# Reading a nanobody interface on ribonuclease VapC

A proline sits in a loop of ribonuclease VapC, from the Terrabacteria group, near helices bearing leucines and aspartates. This is the site for our nanobody binder. Every structure and binding effect here is inferred by computation, and none has been observed.

Target sequence: MIALVDTGFLYALFDASDMHHKDAVEALQTPGLEPLLPDTVIVELAYLLQARLGHAQMRAYLKDLLTDLVLVSLNPEDLPRINTLLAEYADANLDFVDASIVAMAERLHVRHILTIDRRDFLLIRPKHIQYFTILP

Starting nanobody: QVQLVESGGGLVQAGGSLRLSCVVSGSTLSTNVAGWYRQAPGKQRELVAAINGDDSIEYVDSVKGRFTISKDNAKKTVYLQMNSLKPEDTADYFCNLRDLDGGIRNVWGQGTQVTVSS

Predicted starting complex, target first:
Amino acid sequence: MIALVDTGFLYALFDASDMHHKDAVEALQTPGLEPLLPDTVIVELAYLLQARLGHAQMRAYLKDLLTDLVLVSLNPEDLPRINTLLAEYADANLDFVDASIVAMAERLHVRHILTIDRRDFLLIRPKHIQYFTILP
Amino acid sequence: QVQLVESGGGLVQAGGSLRLSCVVSGSTLSTNVAGWYRQAPGKQRELVAAINGDDSIEYVDSVKGRFTISKDNAKKTVYLQMNSLKPEDTADYFCNLRDLDGGIRNVWGQGTQVTVSS
Repeated sequence: MIALVDTGFLYALFDASDMHHKDAVEALQTPGLEPLLPDTVIVELAYLLQARLGHAQMRAYLKDLLTDLVLVSLNPEDLPRINTLLAEYADANLDFVDASIVAMAERLHVRHILTIDRRDFLLIRPKHIQYFTILP
Repeated sequence: QVQLVESGGGLVQAGGSLRLSCVVSGSTLSTNVAGWYRQAPGKQRELVAAINGDDSIEYVDSVKGRFTISKDNAKKTVYLQMNSLKPEDTADYFCNLRDLDGGIRNVWGQGTQVTVSS
């Protein structure tokens, strides 16, 4: 079972004081789950880790993350799809990183999203499936 | 450092059995996800079976009813009992640990070859 991770999920995983920390850990205890790391998530996560936990903790967590997760990259052909998604879901304030995750999921045929904020992804109707499966 | 050492592979006739073992050092099984994966020549690595700390288990459909994953937390060992072996089970078998202590880390063993002859 392959899943794309979002920023809030990874932040919750790394910050033991986060109210969703336990839920993030439990989701990753799912047998046979293979998490994929979008490169757009790295930029947003690095900012949050430094701002909230400090530069030393940001460096430590990014080192582990980049060593141990399979990285997936934004392609130039994803950008037109991202623009369409941002326009279509403007009323929901879909952000660029979430739109990039949707576009990558469509291109890679991924059905599962690891997120602690289900609202954004439950509203999305991707092109490759009727709806995403959200974990936790 | 976390290390995984597989053993128990070998040559076996179709219909036979093998038991694979994976010894984990530098971590624990009680809070982590352990699994067996396999890779035949020229093919992508695929999940065979996984077990978490709560003994929740996943199998690939092709091995259900024939293979059994288990673990011994005290010995830090993960097992794969392979019964009713078929030539299509021939592959390198790899142990994996998803170590969730303080982050997310995937650790792989060196692999053990299983060859099933007809």

Numbering runs sequentially along each chain, without an antibody scheme. Each candidate is made from, and compared with, the best design so far.

## Candidate 1

Q: In the binder's CDR2, I57 grazes target P31 and E58 packs against it, while G102 in CDR3 brushes target Y61. What do I57T, E58K and G102P do together?

A: The candidate is predicted to bind far more weakly and is dropped. It has no reliable pose to reveal a cause, though proline may restrict a loop that glycine leaves flexible.

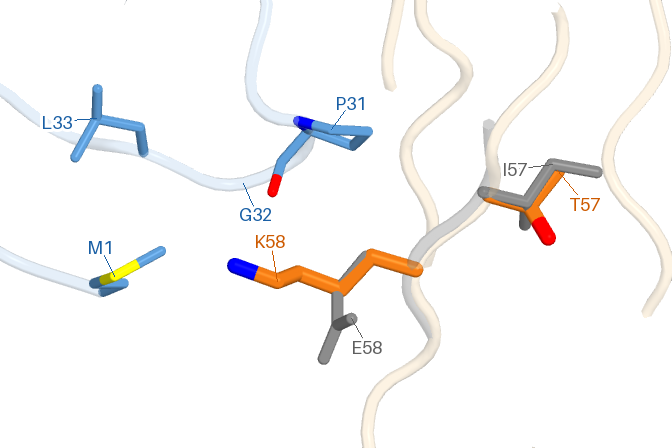
E58K and I57T overlaid on the earlier pose near target P31 and G32, with old side chains gray, new ones orange and target residues blue. Throughout, dashed lines are the polar contacts of just the one model drawn; the description keeps to bonds found in a majority of the models.

## Candidate 2

Q: Binder G103 lightly touches target L13 and F14, and binder N106 hydrogen-bonds to the backbone of target D68. How do G103L and N106H fare?

A: They are predicted to be strongly deleterious, leaving the pose uncertain. Leucine might crowd a space that suits glycine, but the histidine could also be responsible.

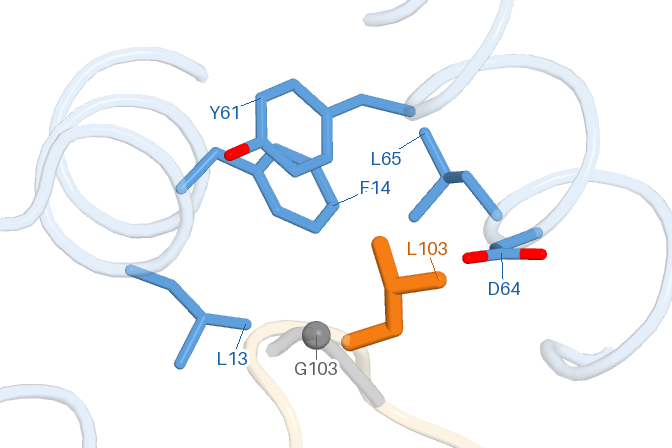
G103L overlaid on the earlier pose near target L13, F14 and Y61.

## Candidate 3

Q: The binder's V33, in CDR1, rests against target Q29, and its G102 skims target Y61. What follows from V33F with G102D?

A: Much weaker binding is predicted, with no trustworthy placement. A phenyl ring may be too large for valine's space, although the replacements are not tested separately here.

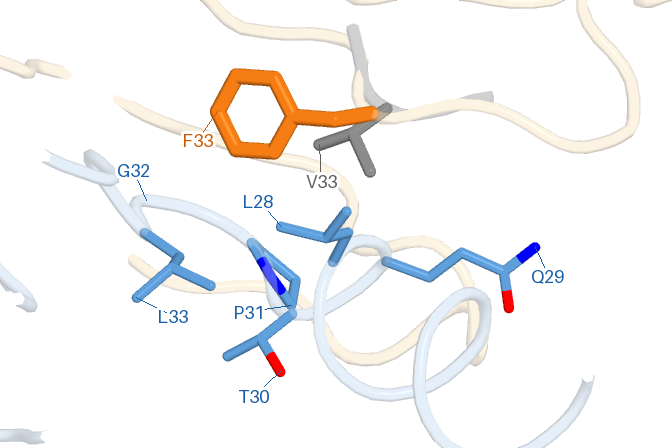
V33F overlaid on the earlier pose near target Q29 and P31.

## Candidate 4

Q: Binder V33 meets target Q29, while R105 in CDR3 forms a salt bridge with target D64 and packs on D68. What about V33G and R105H?

A: This pair is predicted to be highly deleterious, and no convincing pose emerges. Glycine offers no side chain for packing, and the shorter, mostly uncharged histidine probably cannot maintain the salt bridge.

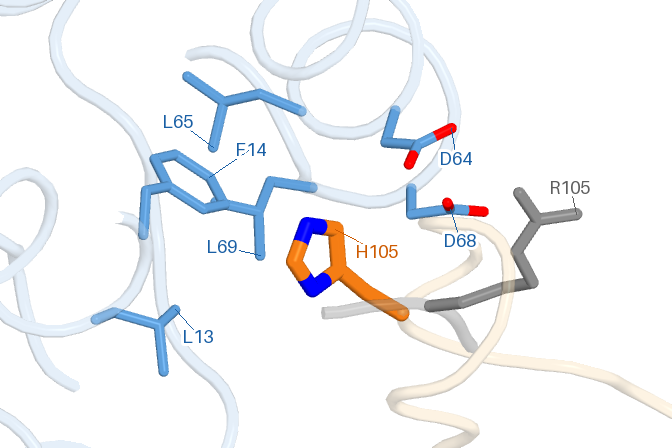
R105H overlaid on the earlier pose near target D64 and D68.

## Candidate 5

Q: Binder R98, in CDR3, packs on target L28 and hydrogen-bonds to the backbone of L28 and L33. Binder G102 grazes target Y61, and binder N106 bonds to the backbone of target D68. What happens with R98Y, G102E and N106F?

A: The candidate is predicted to bind much more weakly, without a dependable pose. Arginine can donate hydrogen bonds to several backbone carbonyls at once, so its loss is one plausible cause.

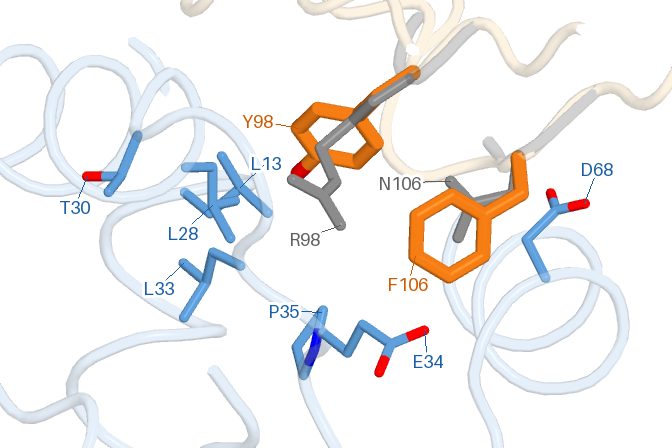
R98Y and N106F overlaid on the earlier pose near target L28, L33 and D68.

## Candidate 6

Q: The backbone of binder T31, in CDR1, hydrogen-bonds to target Q29. In CDR3, L100 lies against target L28 and Q29, and N106 bonds to the backbone of target D68. How do T31K, L100R and N106H compare?

A: The predicted effect is severely deleterious, and the pose is unresolved. Putting arginine's charge against target L28 may be costly, but the other replacements could contribute.

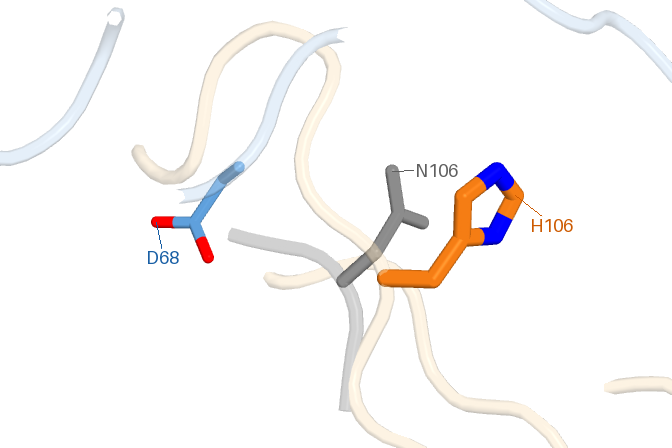
N106H overlaid on the earlier pose beside target D68.

## Candidate 7

Q: Binder I104, in CDR3, nestles among target L13, L28 and L69, and its neighbour R105 pairs with target D64. What comes of I104P and R105K?

A: Far weaker binding is predicted, with no credible pose. Lysine keeps the charge, though with less reach, while proline may bend the loop and underfill the leucine patch.

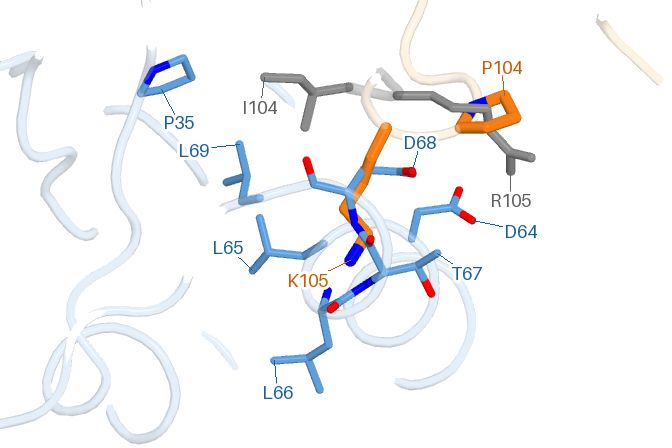
I104P and R105K overlaid on the earlier pose near target D64, D68 and L69.

## Candidate 8

Q: The binder's A50, in CDR2, touches target P31, its L100 meets target L28 and Q29, and its R105 reaches target D64 and D68. What do A50L, L100N and R105L bring?

A: Together they are predicted to be strongly deleterious, and the binder cannot be placed reliably. Crowding at the proline, lost hydrophobic packing and a missing charge are all possible causes.

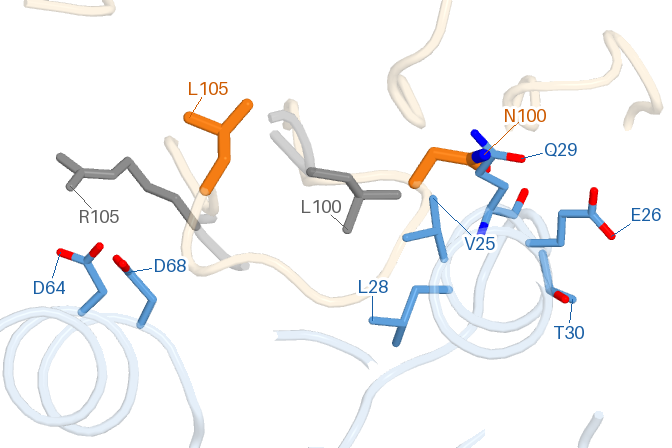
L100N and R105L overlaid on the earlier pose near target L28, Q29 and D64.

## Candidate 9

Q: Binder E58 lies on target P31, and binder I104 sits among target L13, L28 and L69. What is the effect of E58Y and I104F?

A: The candidate is predicted to bind more tightly and becomes the best design so far. Binder Y58 covers target P31 and G32, while binder F104 keeps the leucine contacts and adds target D68. Aromatic rings often pack well on proline and leucine, so either replacement may help.

Elsewhere, the binder's framework L47 reaches target E34, its L100 reaches target V25, and its N106 gains a backbone hydrogen bond to target D68. Binder R105 stops packing on that aspartate.

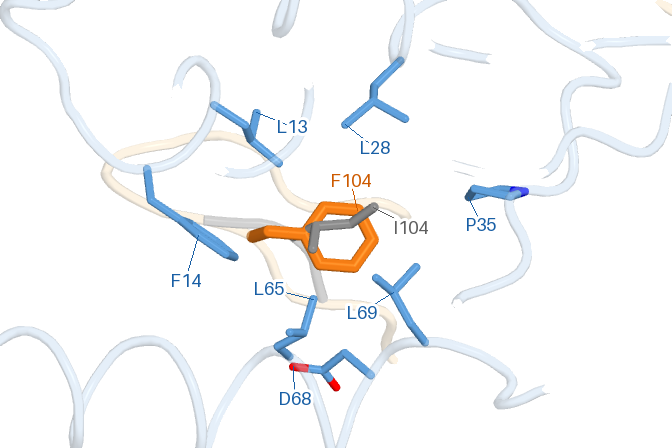
I104F among target L13, L28, D68 and L69.

## Candidate 10

Q: Binder T31 bonds through its backbone to target Q29, while D54 and D55 in CDR2 make no lasting target contact. How do T31S, D54E and D55G perform?

A: They are predicted to be beneficial and are carried forward. Binder S31 keeps the backbone bond, E54 and G55 still lack steady contacts, and binder N52 stops packing on target P31. These contacts do not explain the gain.

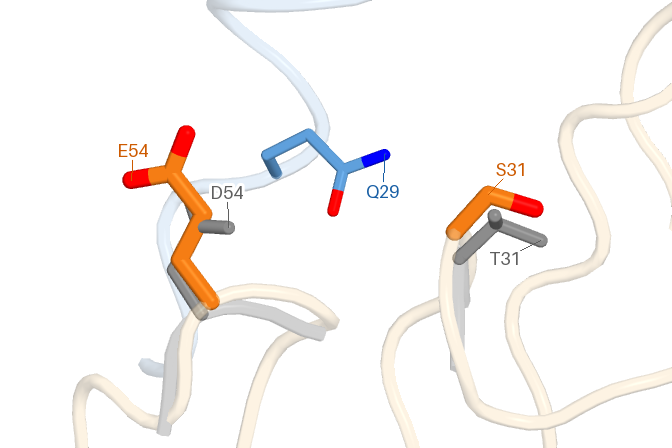
T31S and D54E, shown with target Q29.

## Candidate 11

Q: In the current design, neither D99 nor G102 of the binder's CDR3 steadily touches the target. What do D99I and G102D change?

A: Tighter binding is predicted, making this the best design so far. Neither new residue makes a steady contact, but binder F104 now reaches target F14, perhaps because the loop settles differently. Aspartate is tolerated at 102 here, which points toward V33F as the problem in candidate 3.

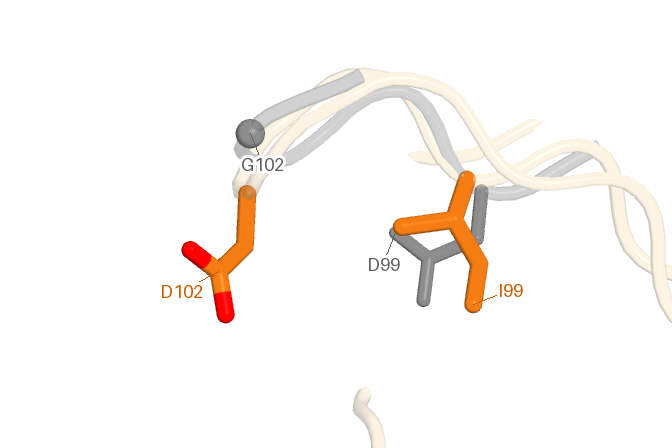
G102D and D99I, with no target residue close enough to draw.

## Candidate 12

Q: Binder V33 packs on target Q29, binder Y58 on target P31 and G32, and binder F104 on target L13, F14, L28, D68 and L69. What results from V33F, Y58F and F104N?

A: The candidate is predicted to bind far more weakly and has no reliable pose. Small, polar asparagine probably suits the hydrophobic patch poorly, and V33F is again a suspect.

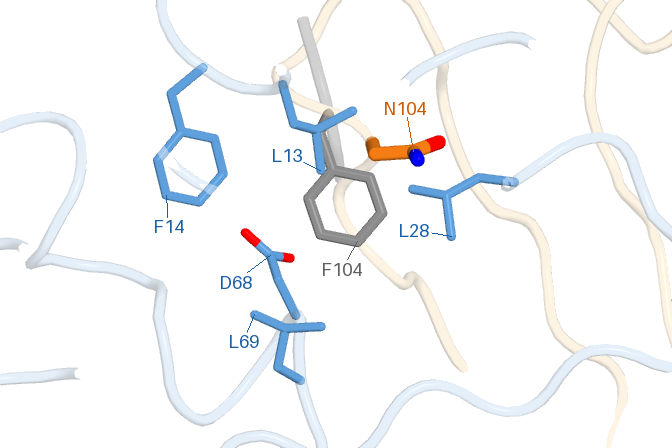
F104N overlaid on the earlier pose near target L13, F14, L28 and L69.

## Candidate 13

Q: Binder V33 contacts target Q29, and binder R98 bonds to the backbone of target L28 and L33. Where do V33N and R98Y lead?

A: A large deleterious effect is predicted, with the pose in doubt. Tyrosine probably cannot reproduce arginine's hydrogen bonds, but R98Y is never tried alone, and the loss of valine may matter too.

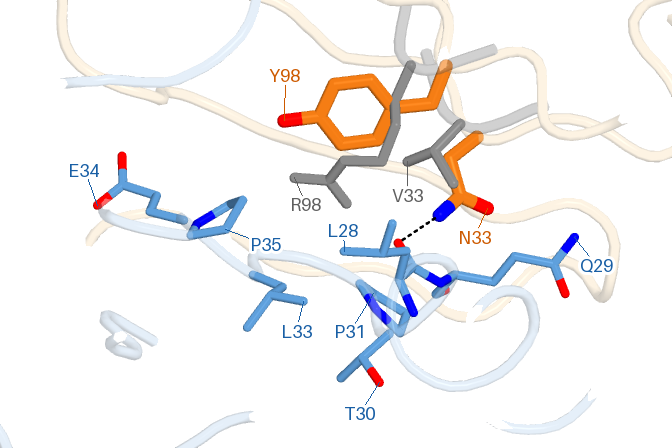
R98Y and V33N near target L28, Q29 and L33.

## Candidate 14

Q: Binder A50 sits against target P31, and binder F104 occupies the patch around target L13, F14 and L28. How do A50Y and F104M turn out?

A: Binding is predicted to be much weaker, and no dependable pose is found. Tyrosine may not fit alanine's space, while flexible methionine lacks the ring's broad face.

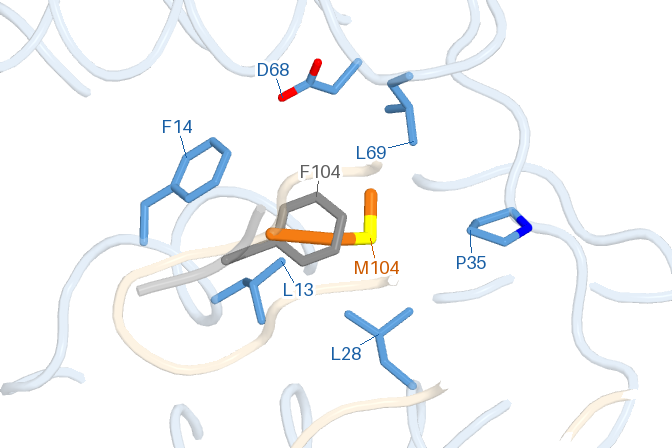
F104M near target L13, F14, L28 and L69.

## Candidate 15

Q: Binder Y58 covers target P31 and G32, and binder L100 meets target L28 and Q29. What should we expect from Y58F and L100F?

A: The candidate is predicted to bind more weakly and is set aside. Binder F58 keeps tyrosine's contacts and F100 adds target V25, but binder R105 loses a salt bridge it has formed with target D68. The bulkier residue at 100 may shift CDR3, though the missing hydroxyl at 58 could also count.

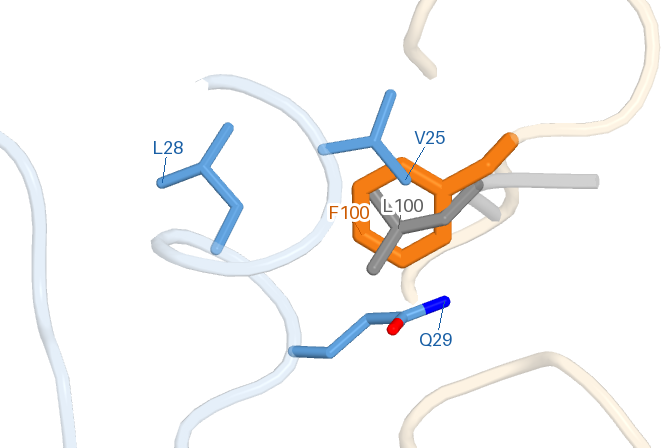
L100F beside target V25, L28 and Q29.

## Candidate 16

Q: Binder S31 makes a backbone bond to target Q29, and binder F104 spans target L13, F14, L28, D68 and L69. What do S31V and F104L do?

A: They are predicted to be deleterious. Binder V31 retains the bond, but L104 reaches only target L13 and L69. Target D68 also loses its salt bridge to binder R105 and its bond to the backbone of binder N106. Leucine probably fills the patch less well, loosening its neighbours.

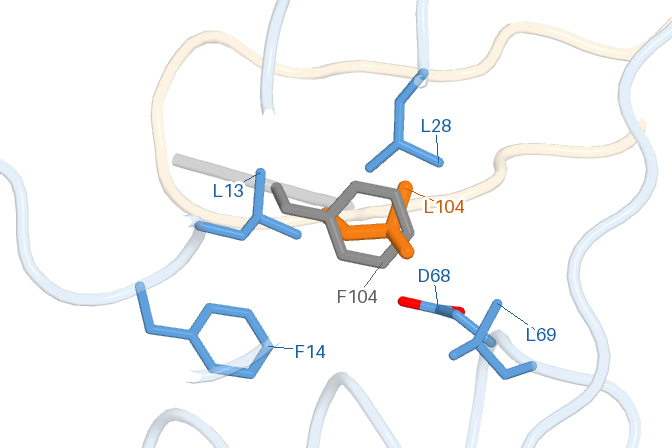
F104L among target L13, F14, L28, D68 and L69.

## Candidate 17

Q: Binder Y58 rests on target P31 and G32. Binder N106 packs on target D68, hydrogen-bonding through both side chain and backbone. How do Y58K and N106I fare?

A: The pair is predicted to be roughly neutral and is not adopted. Binder K58 keeps only target P31, while I106 keeps the packing and its own backbone bond to target D68. Binder L47 loses target E34, and binder F104 loses target D68. A new bond from binder R98 to the backbone of target T30 may compensate.

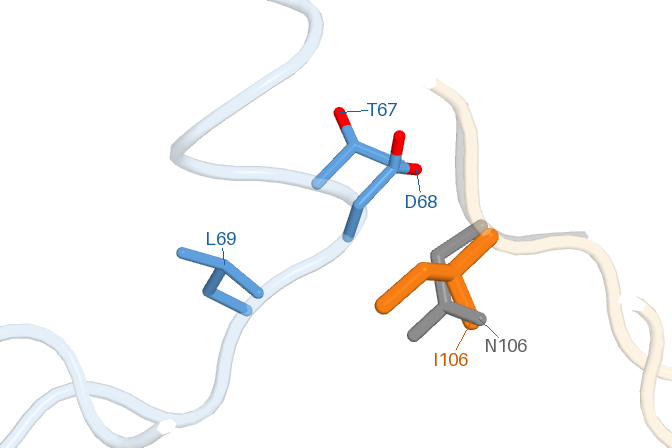
N106I near target T67, D68 and L69.

## Candidate 18

Q: Binder A50 packs on target P31, and binder N106 packs on and hydrogen-bonds to target D68. What happens with A50V and N106L?

A: The candidate is predicted to bind much more weakly. Binder V50 only grazes target P31 and G32. Binder L106 packs on target D68 and L69 without hydrogen bonding, and binder F104 loses target D68. Since isoleucine at 106 keeps the backbone bond, its loss here may reflect leucine's shape or displacement by V50.

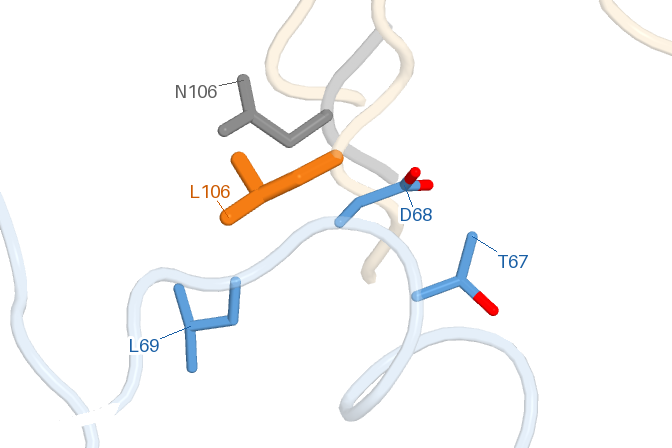
N106L near target T67, D68 and L69.

## What this target wants

Candidate 11 is the best design overall, carrying T31S, D54E, D55G, E58Y, D99I, G102D and I104F. It has a confidently modelled interface and is predicted to bind far more tightly than the starting nanobody.

Final sequence: QVQLVESGGGLVQAGGSLRLSCVVSGSTLSSNVAGWYRQAPGKQRELVAAINGEGSIYYVDSVKGRFTISKDNAKKTVYLQMNSLKPEDTADYFCNLRILDDGFRNVWGQGTQVTVSS

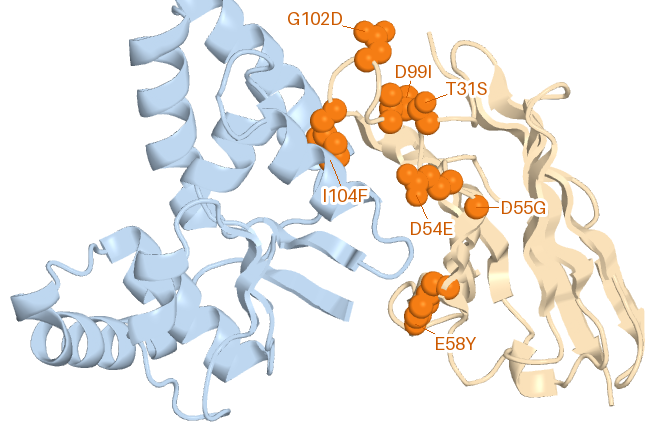
The final complex, with the target pale blue, the binder pale orange and side chains that differ from the start as orange spheres.

Because replacements come in groups, individual preferences remain inferences. In CDR3, the predictions favor phenylalanine at binder position 104, filling the hydrophobic patch of target L13, F14, L28 and L69. They favor arginine at binder 98 for the backbone of target L28 and L33, and at binder 105 for the charges of target D64 and D68. Binder 100 suits leucine against target L28 and Q29. At binder 106, asparagine hydrogen-bonds to target D68, although isoleucine appears tolerable.

Around target P31, the predictions favor a small alanine at binder 50 and tyrosine at binder 58, with lysine a possible alternative. Target Q29 is met by binder V33, by the backbone of binder S31, and by binder N52, which bonds to the glutamine's backbone.

The predictions argue against enlarging binder position 50, replacing V33 or L100, giving up either arginine, or putting a smaller or polar side chain at 104.